The target is a protein from Burkholderiaceae that contains a surface-adhesin protein E-like domain. Its binding site consists of an exposed β-strand, the strand and loops nearby, and a small part of a helix. Here we compare a series of mutants of an 87-residue minibinder against that site. All structures and effects on binding come from computation, and none has been measured.

Target sequence: MSTEASTSRRPTRALLPRSAQPLLTCLTGLMLAVAAPVAHAATWTPVGSVPNTWTESVDTSSIVREGAIRRAWVQIRYDRPTAVAHGVAPASLLKQRVAFNCTKHQASLMTRLSYDAQGQLIDRVDMMPTVGAGKFFDVDPDTEWDNALTAVCAH

Starting binder: DDDERVLLAMIVTPADGDKLKFEAIHDRDDDRGRTRVEIESDKKRLRGSLEYDEDRKQHVVKVFDAKSDDDKPVYFIMFPGVPPDDD

The two are predicted to dock like this:
């Protein structure tokens, strides 16, 4: 029982309020608490990639079921800025809201958000994916669309 | 008009520009079966085209300044879909 006496004599505890700066710490903690509560945590799950080209992820927390249809956010991050639209900066990140028909193996683009390398929005495109007879397209195997469909429909 | 079919409708919102409403319309009664493109913009006179890239299986939407003779689009975008001729 000899360890008890040797540790209580350190003046390191009085290392001083200046290192602790309790007022600054409290203010910093308060600021962090105020900033945190509004975010919905996305759960980006990797679903595919092409080396040195792009990676693809699905936000599994965004999946919404509506009958045979599942809607989800999908993102593609490009290794190099890629021209997905002309007249604006090339995109480094796409976020897309996609409707998947899991029974028919089909998809329909609902929304595309394009971002540059600095994370700034380039543009937003909103589609009418179900106008008329439905504008679902067949998803080809082994494509970025197939990666996302497979993951969303399994969830 | 019940003789017209909307093939594509979209709204484009650039970060630093005005919204564009784009519609590609196919007239079923026209013997030529042409697709026309209508663009609605608050402040600019624009014209557009809809093409289909068979190799990529993507629609290509191009937007031009209606007052310019330049064949270079001021905006274009590609996205997956079915060919416009598959009525």
């Amino acid at each position: 029982m000899s360890t008890e006496a040797s540790t209580s004599r350190r003046p390191t505890r009085a290392l001083l309020p200046r290192s602790a700066q309790p007022l600054l710490t409290c203010l910093t903690g308060l600021m962090l608490a105020v900033a945190a509560p509004v975010a919905h945590a996305a759960t980006w799950t990797p679903v595919g990639s092409v080396p040195n080209t792009w990676t693809e992820s699905v936000d599994t927390s965004s999946i919404v079921r509506e009958g045979a249809i599942r809607r989800a956010w999908v993102q593609i991050r490009y290794d190099r800025p890629t021209a997905v639209a002309h007249g604006v900066a090339p995109a480094s990140l796409l976020k897309q809201r996609v409707a998947f028909n899991c029974t028919k193996h089909q998809a329909s683009l609902m929304t595309r958000l394009s971002y540059d390398a600095q994370g700034q929005l380039i543009d937003r495109v909103d589609m009418m994916p179900t106008v008329g007879a439905g504008k679902f397209f067949d998803v080809d195997p082994d494509t970025e669309w197939d990666n996302a469909l497979t993951a969303v429909c399994a969830h | 008009d019940d003789d017209e079919r909307v093939l594509l409708a979209m709204i484009v919102t650039p970060a630093d520009g005005d919204k564009l409403k784009f519609e590609a319309i196919h007239d079923r009664d026209d013997d030529r079966g042409r697709t026309r493109v209508e663009i609605e913009s608050d402040k600019k006179r624009l014209r557009g085209s809809l093409e289909y890239d068979e190799d990529r299986k993507q629609h290509v939407v191009k937007v031009f300044d209606a007052k310019s003779d330049d064949d270079k689009p001021v905006y274009f975008i590609m996205f997956p879909g079915v060919p416009p001729d598959d009525d």

The binder's first strand pairs, backbone to backbone, with the target from I122 to M128, while its sixth strand runs from target H86 toward F137 and W145. Each mutant is built from and compared with the working design, meaning the best binder so far.

## I11T and I77V

What happens when two isoleucines shrink, through I11T and I77V? Binder I11 makes a backbone hydrogen bond with target D126, and I77 rests against target R112.

The pair is predicted to be neutral and is not kept. T11 retains the bond, which needs no particular side chain, and V77 contacts target A85 instead.

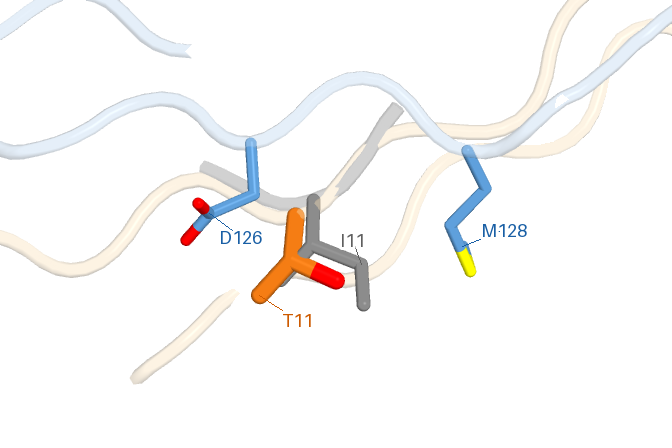
I11T with target D126 and M128, showing the old side chain in gray, the new one in orange and target residues in blue. Here and below, any dashes link polar atoms that lie close in one sampled model; the discussion ignores those that don't recur across predictions.

## A15Y and I77V

How does I77V fare alongside A15Y? Binder A15, in the loop after the first strand, touches target I122 and bonds to its backbone, while I77 meets target R112.

The prediction is essentially unchanged, and the starting design stays. Y15 keeps both I122 interactions, touches target Q120 and L121, and hydrogen-bonds to Q120, while V77 again meets target A85. Extra contacts evidently need not improve a design.

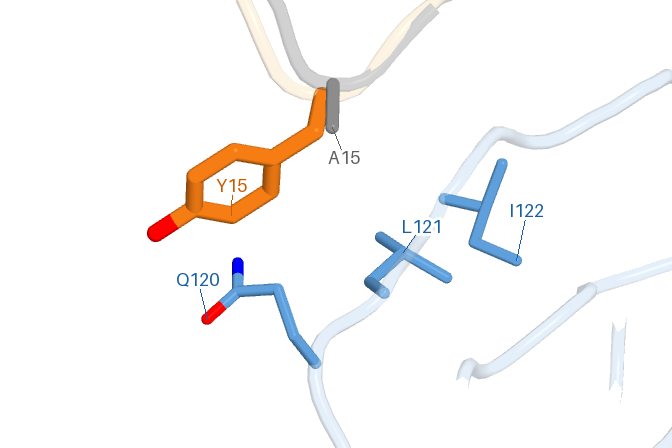
A15Y with target Q120, L121 and I122.

## F76Q and P80I

What do F76Q and P80I do in the sixth strand? Binder F76 lies against target H86 and bonds to its backbone, and P80 sits against target F137 and W145.

This mutant also comes out neutral in the prediction and is set aside. Q76 preserves both H86 interactions, suggesting that a ring is dispensable there. I80 contacts target F137 but not W145.

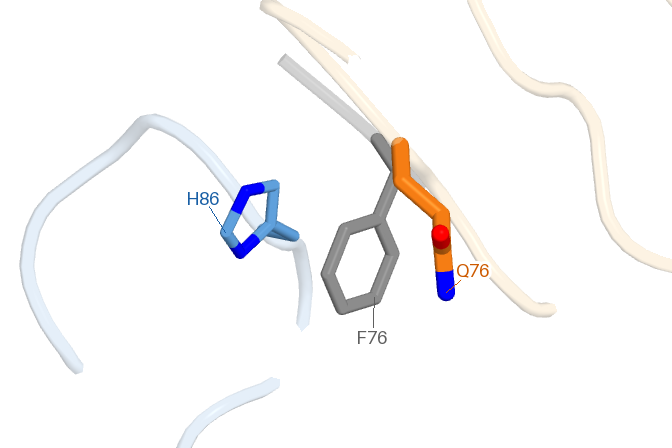
F76Q beside target H86.

## F76Y and I77V

Do the conservative mutations F76Y and I77V matter? The original residues contact target H86 and R112, respectively.

Neither gain nor loss is predicted, so the working design stands. Y76 engages target H86 as phenylalanine does, with no new bond from its hydroxyl, and V77 settles against target A85.

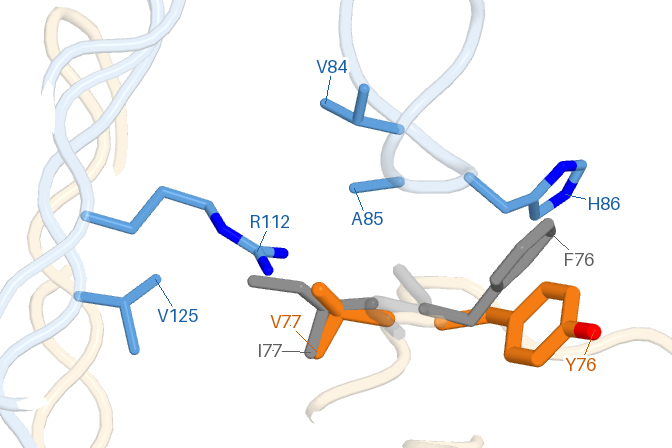
I77V and F76Y with target V84, A85, H86, R112 and V125.

## L7F

What about L7F, at a first-strand position where leucine has no consistent contact with the target?

It is predicted to be beneficial and enters the working design. F7 forms a backbone hydrogen bond with target A133. The ring cannot make that bond itself, so any help may be indirect, through how the strand sits.

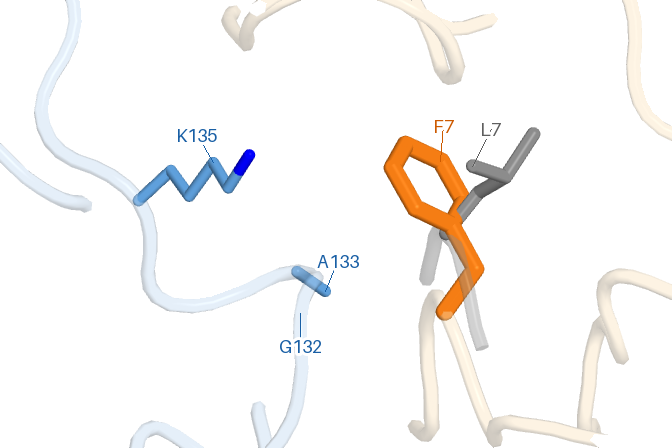
L7F with target G132, A133 and K135.

## I77E and D86W

How does the binder respond to I77E with D86W? In the working design, I77 now leans on target A85, and the binder's loop residue D86 has no lasting target contact.

The result is a large predicted loss, and both are dropped. E77 forms a salt bridge with target R112, W86 finds no partner, and binder Y75 loses contact with target V88. Partly burying a charge may cost more than the salt bridge repays, though the two mutations cannot be separated.

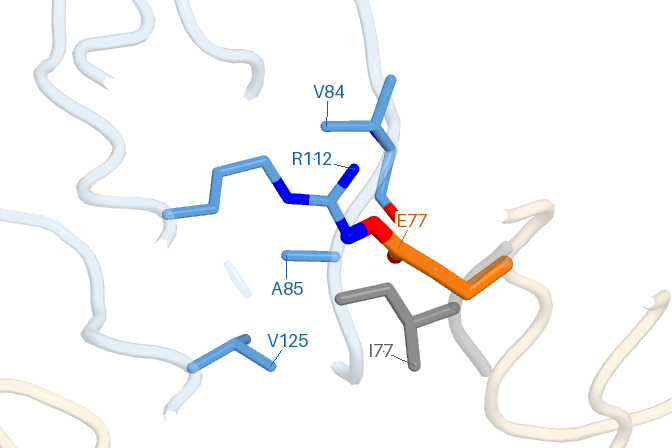
I77E with target V84, A85, R112 and V125.

## P73V and P80F

What follows from replacing two prolines, through P73V and P80F? Binder P73, in a loop, grazes target H86, and P80 lies against target F137 and W145.

The pair is predicted to be strongly deleterious, so the prolines stay. V73 still only grazes H86, while F80 adds target A107, S108 and L109. The binder shifts: F7 gains target K135, but F76 loses its bond to target H86 and F79 leaves target M127. The large ring may be wedging the partners out of alignment.

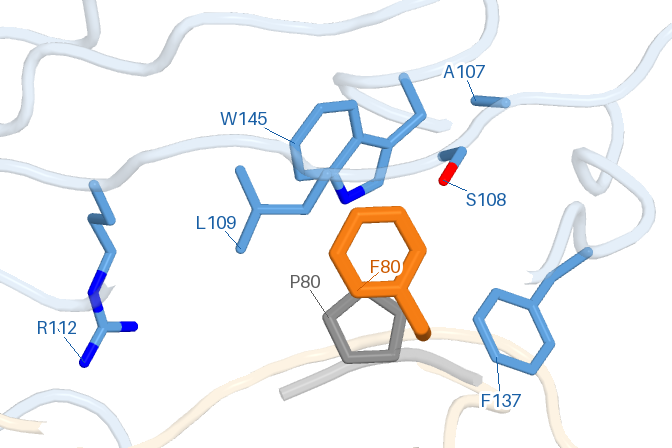
P80F with target A107, S108, L109, R112, F137 and W145.

## F7E and L8G

What if the first strand carries F7E and L8G? Binder F7 bonds to the backbone of target A133, and L8 presses against target M127.

A large loss is predicted, and the mutant is discarded. E7 contacts target V131 in place of that bond, and G8 merely brushes target T130. Glycine removes the packing against M127 and tends to destabilize strands, a plausible cause, though E7 may contribute.

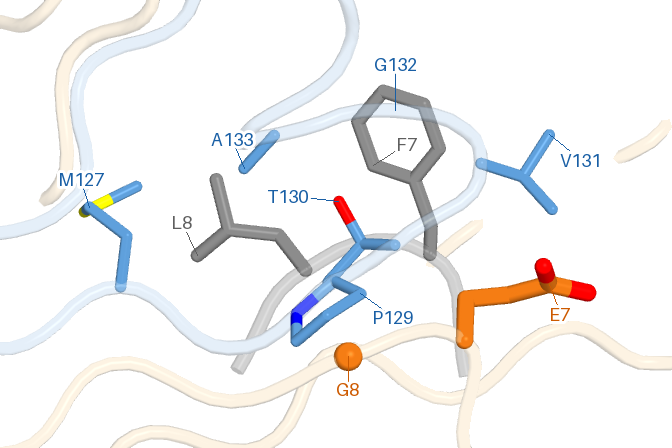
F7E and L8G with target M127 and P129 through A133.

## K67D and F76E

What does added negative charge do, in the form of K67D and F76E? The binder's loop residue K67 has no regular target partner, while F76 has backbone and packing contacts with target H86.

Together they give a predicted gain, and both are carried forward. D67 remains free of the target and E76 keeps the same H86 interactions, so the contacts do not explain the improvement.

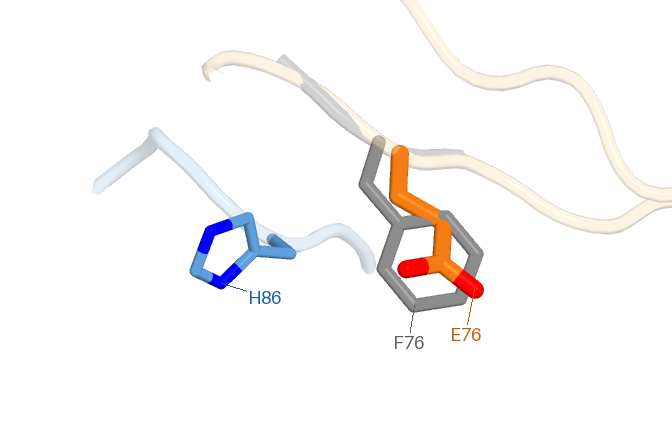
F76E beside target H86.

## L8Y and Y75E

How do L8Y and Y75E play out? Binder L8 contacts target M127, and Y75, in the sixth strand, covers target A85 and V88.

They are predicted to be highly deleterious and are left behind. Y8 still meets M127, but E75 only skims target H86 and V88. Glutamate is probably a poor cover for this nonpolar patch, although extra bulk at position 8 could also matter.

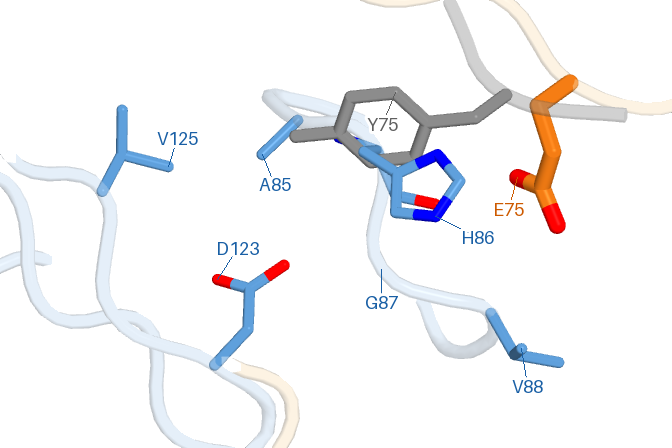
Y75E with target A85, H86, G87, V88, D123 and V125.

## V82L

Does one more carbon, from V82L, make a difference? Binder V82 sits in a loop against target F137.

The mutation brings a predicted loss, so valine remains. L82 touches the same residue, leaving no clear explanation in the contacts. The shorter side chain may simply fit better.

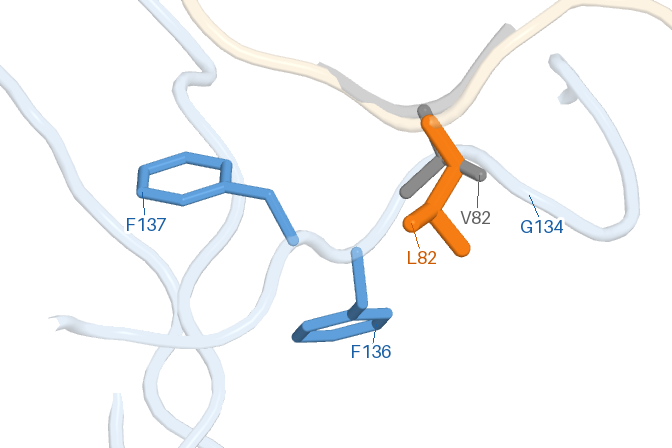
V82L with target G134, F136 and F137.

## F7L

What happens when F7L restores the original leucine? Binder F7 currently has its backbone bond to target A133.

The reversal is predicted to be neutral, and F7 stays. L7 lacks the bond and makes only glancing contact with target G132 and A133. The earlier advantage of phenylalanine may therefore depend on the surrounding sequence.

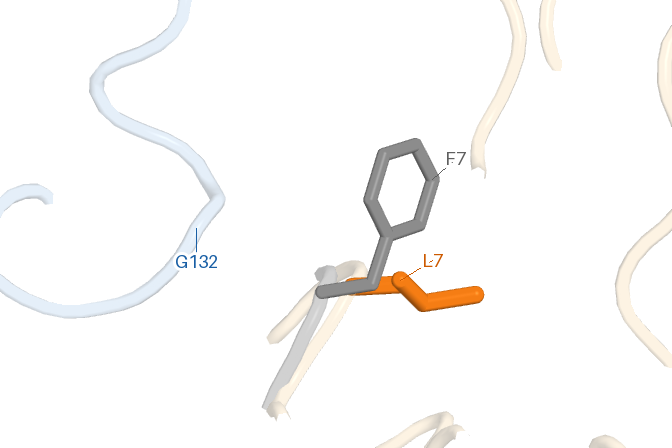
F7L beside target G132.

## F79L

What is the effect of F79L, where the binder's sixth strand lays a ring against target M127?

The prediction scarcely moves, and the working design is unchanged. L79 still contacts M127, and binder P80 gains target L109. Either hydrophobic side chain seems able to serve here.

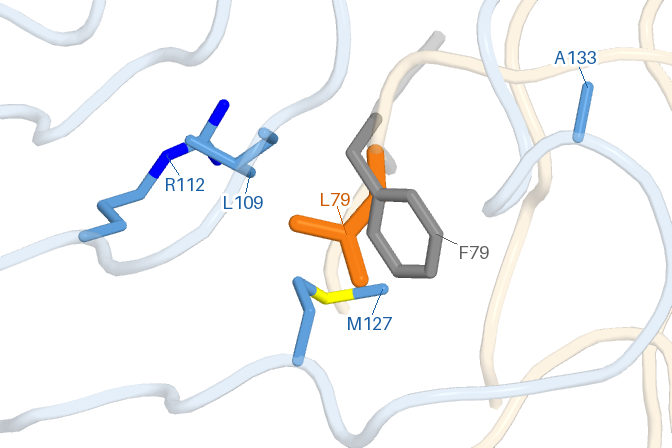
F79L with target L109, R112, M127 and A133.

## I11W and G81V

How does the interface take the added bulk of I11W and G81V? Binder I11 pairs with the backbone of target D126, and G81, in a loop, lightly touches target F137.

A large predicted loss rules this mutant out. W11 keeps the bond and adds target M128, while V81 grazes target E144 and W145. The binder moves, losing the contacts of its P73, I77 and V82 with target H86, A85 and F137, respectively. Either larger side chain could be forcing the shift.

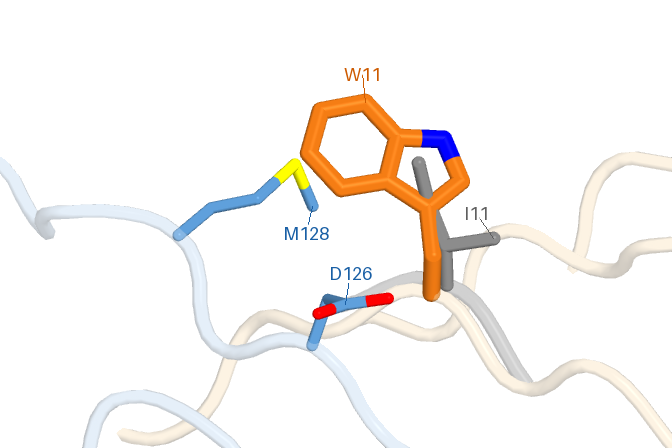
I11W with target D126 and M128.

## R5E

Does reversing a charge with R5E matter? Binder R5, early in the first strand, makes no persistent target contact.

The swap is predicted to be neutral and is not adopted. E5 just reaches target G132 and K135, probably too loosely for the lysine's opposite charge to count.

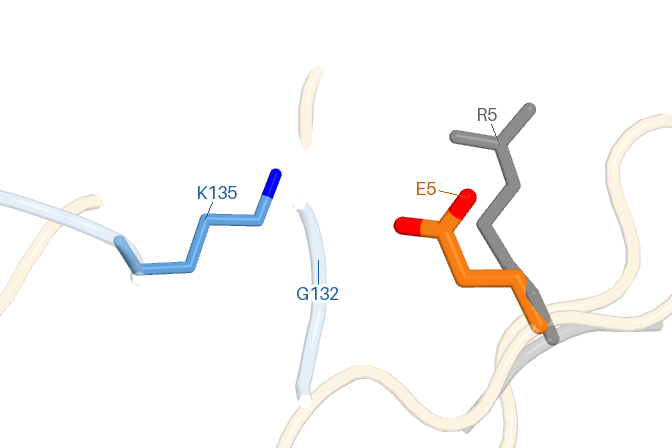
R5E with target G132 and K135.

## P14F and F79L

What comes of pairing P14F with F79L? Binder P14, at the end of the first strand, faintly touches target I122 and D123, and F79 rests on target M127.

The combination is predicted to be beneficial, and both join the working design. F14 reaches target V88, and L79 keeps M127. Binder Y75 gains a hydrogen bond to target D123, while I77 and P80 pick up target R112 and L109, respectively. Since F79L alone is neutral, P14F probably drives the gain, perhaps by covering the nonpolar V88 and freeing the strand from proline's constraints.

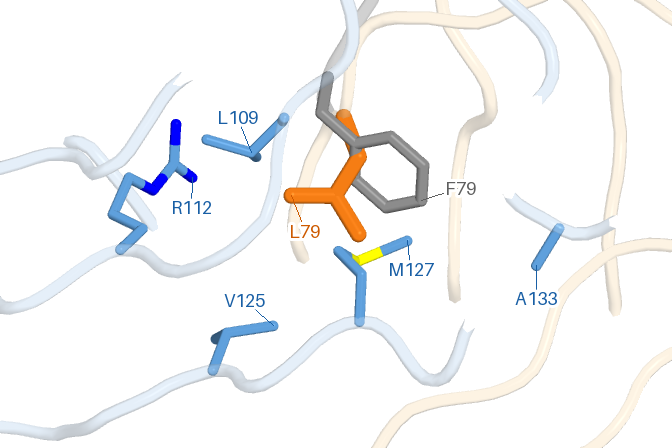
F79L with target L109, R112, V125, M127 and A133.

## P80T

What does P80T do at the spot where the binder's proline nestles among target L109, F137 and W145?

It is predicted to be deleterious, and proline is retained. T80 keeps the two aromatic partners but loses L109, and binder V82 parts from target K135 and F137. A polar hydroxyl may suit this hydrophobic patch poorly, which fits the earlier tolerance of isoleucine alongside F76Q.

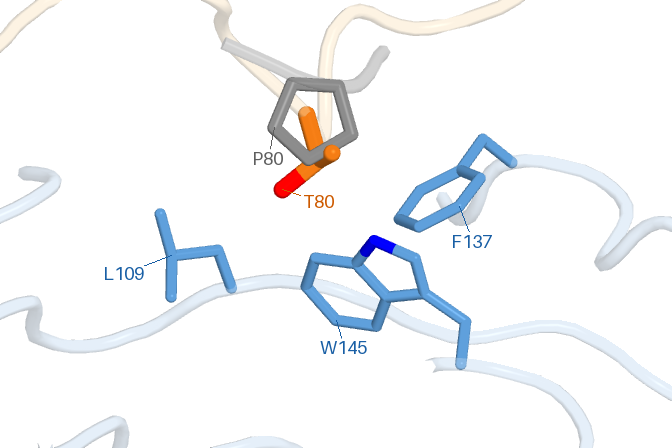
P80T with target L109, F137 and W145.

## L8W

How does L8W compare with the leucine that lies against target M127?

The answer is a predicted loss, so L8 stays. W8 still touches M127, but binder A15 loses its packing with target I122, and binder I77 and M78 lose a contact and a hydrogen bond, respectively, with target R112. The bulky ring may disturb how the rest of the binder sits.

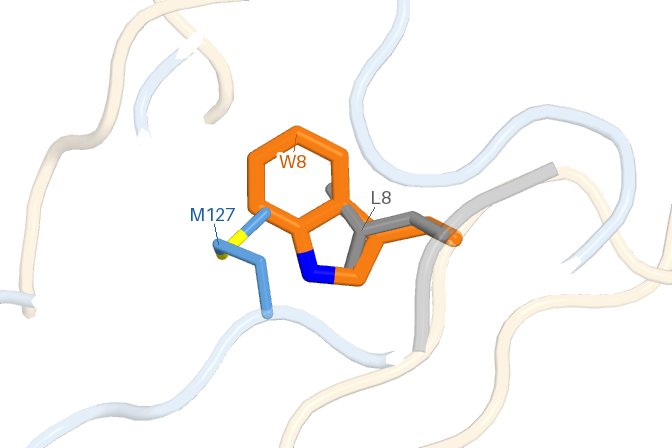
L8W beside target M127.

## What this target wants

The best design carries L7F, P14F, K67D, F76E and F79L, a large predicted gain over the start, and its interface is modelled with confidence.

Final binder: DDDERVFLAMIVTFADGDKLKFEAIHDRDDDRGRTRVEIESDKKRLRGSLEYDEDRKQHVVKVFDADSDDDKPVYEIMLPGVPPDDD

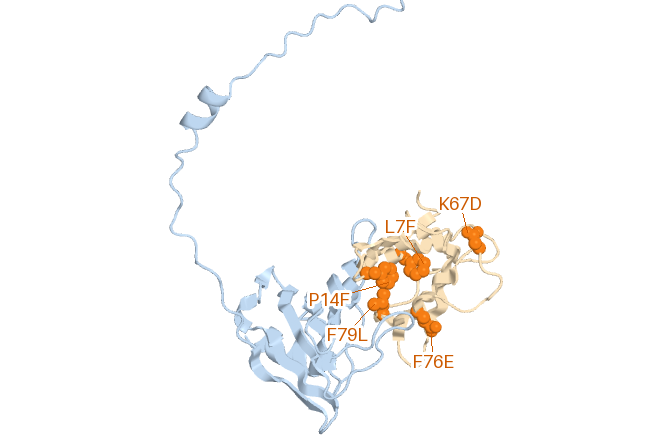
The final complex, with the target in pale blue, the binder in pale orange and side chains that differ from the start as orange spheres.

The predictions favor a binder that pairs with the target's exposed strand. Binder A9, I11, T13 and A15 make backbone bonds to target M128, D126, R124 and I122. Binder position 76 adds one to target H86 and accepts aromatic, polar or acidic side chains, with glutamate in the best design.

Around those bonds, the predictions favor hydrophobic side chains of matched size. Binder L8, M10 and a leucine or phenylalanine at 79 surround target M127. Aromatic rings at binder 14 and 75 cover target V88, and isoleucine or valine at 77 meets target A85. Compact binder P80 fits against target L109, F137 and W145, with binder V82 alongside.

They disfavor tryptophan at binder position 8, threonine at 80 and leucine at 82. Paired mutations also warn, less directly, against glycine at 8, glutamate at 75 or 77, and bulk at 11, 80 or 81. A new contact is expected to be worth little if making it unseats the existing ones.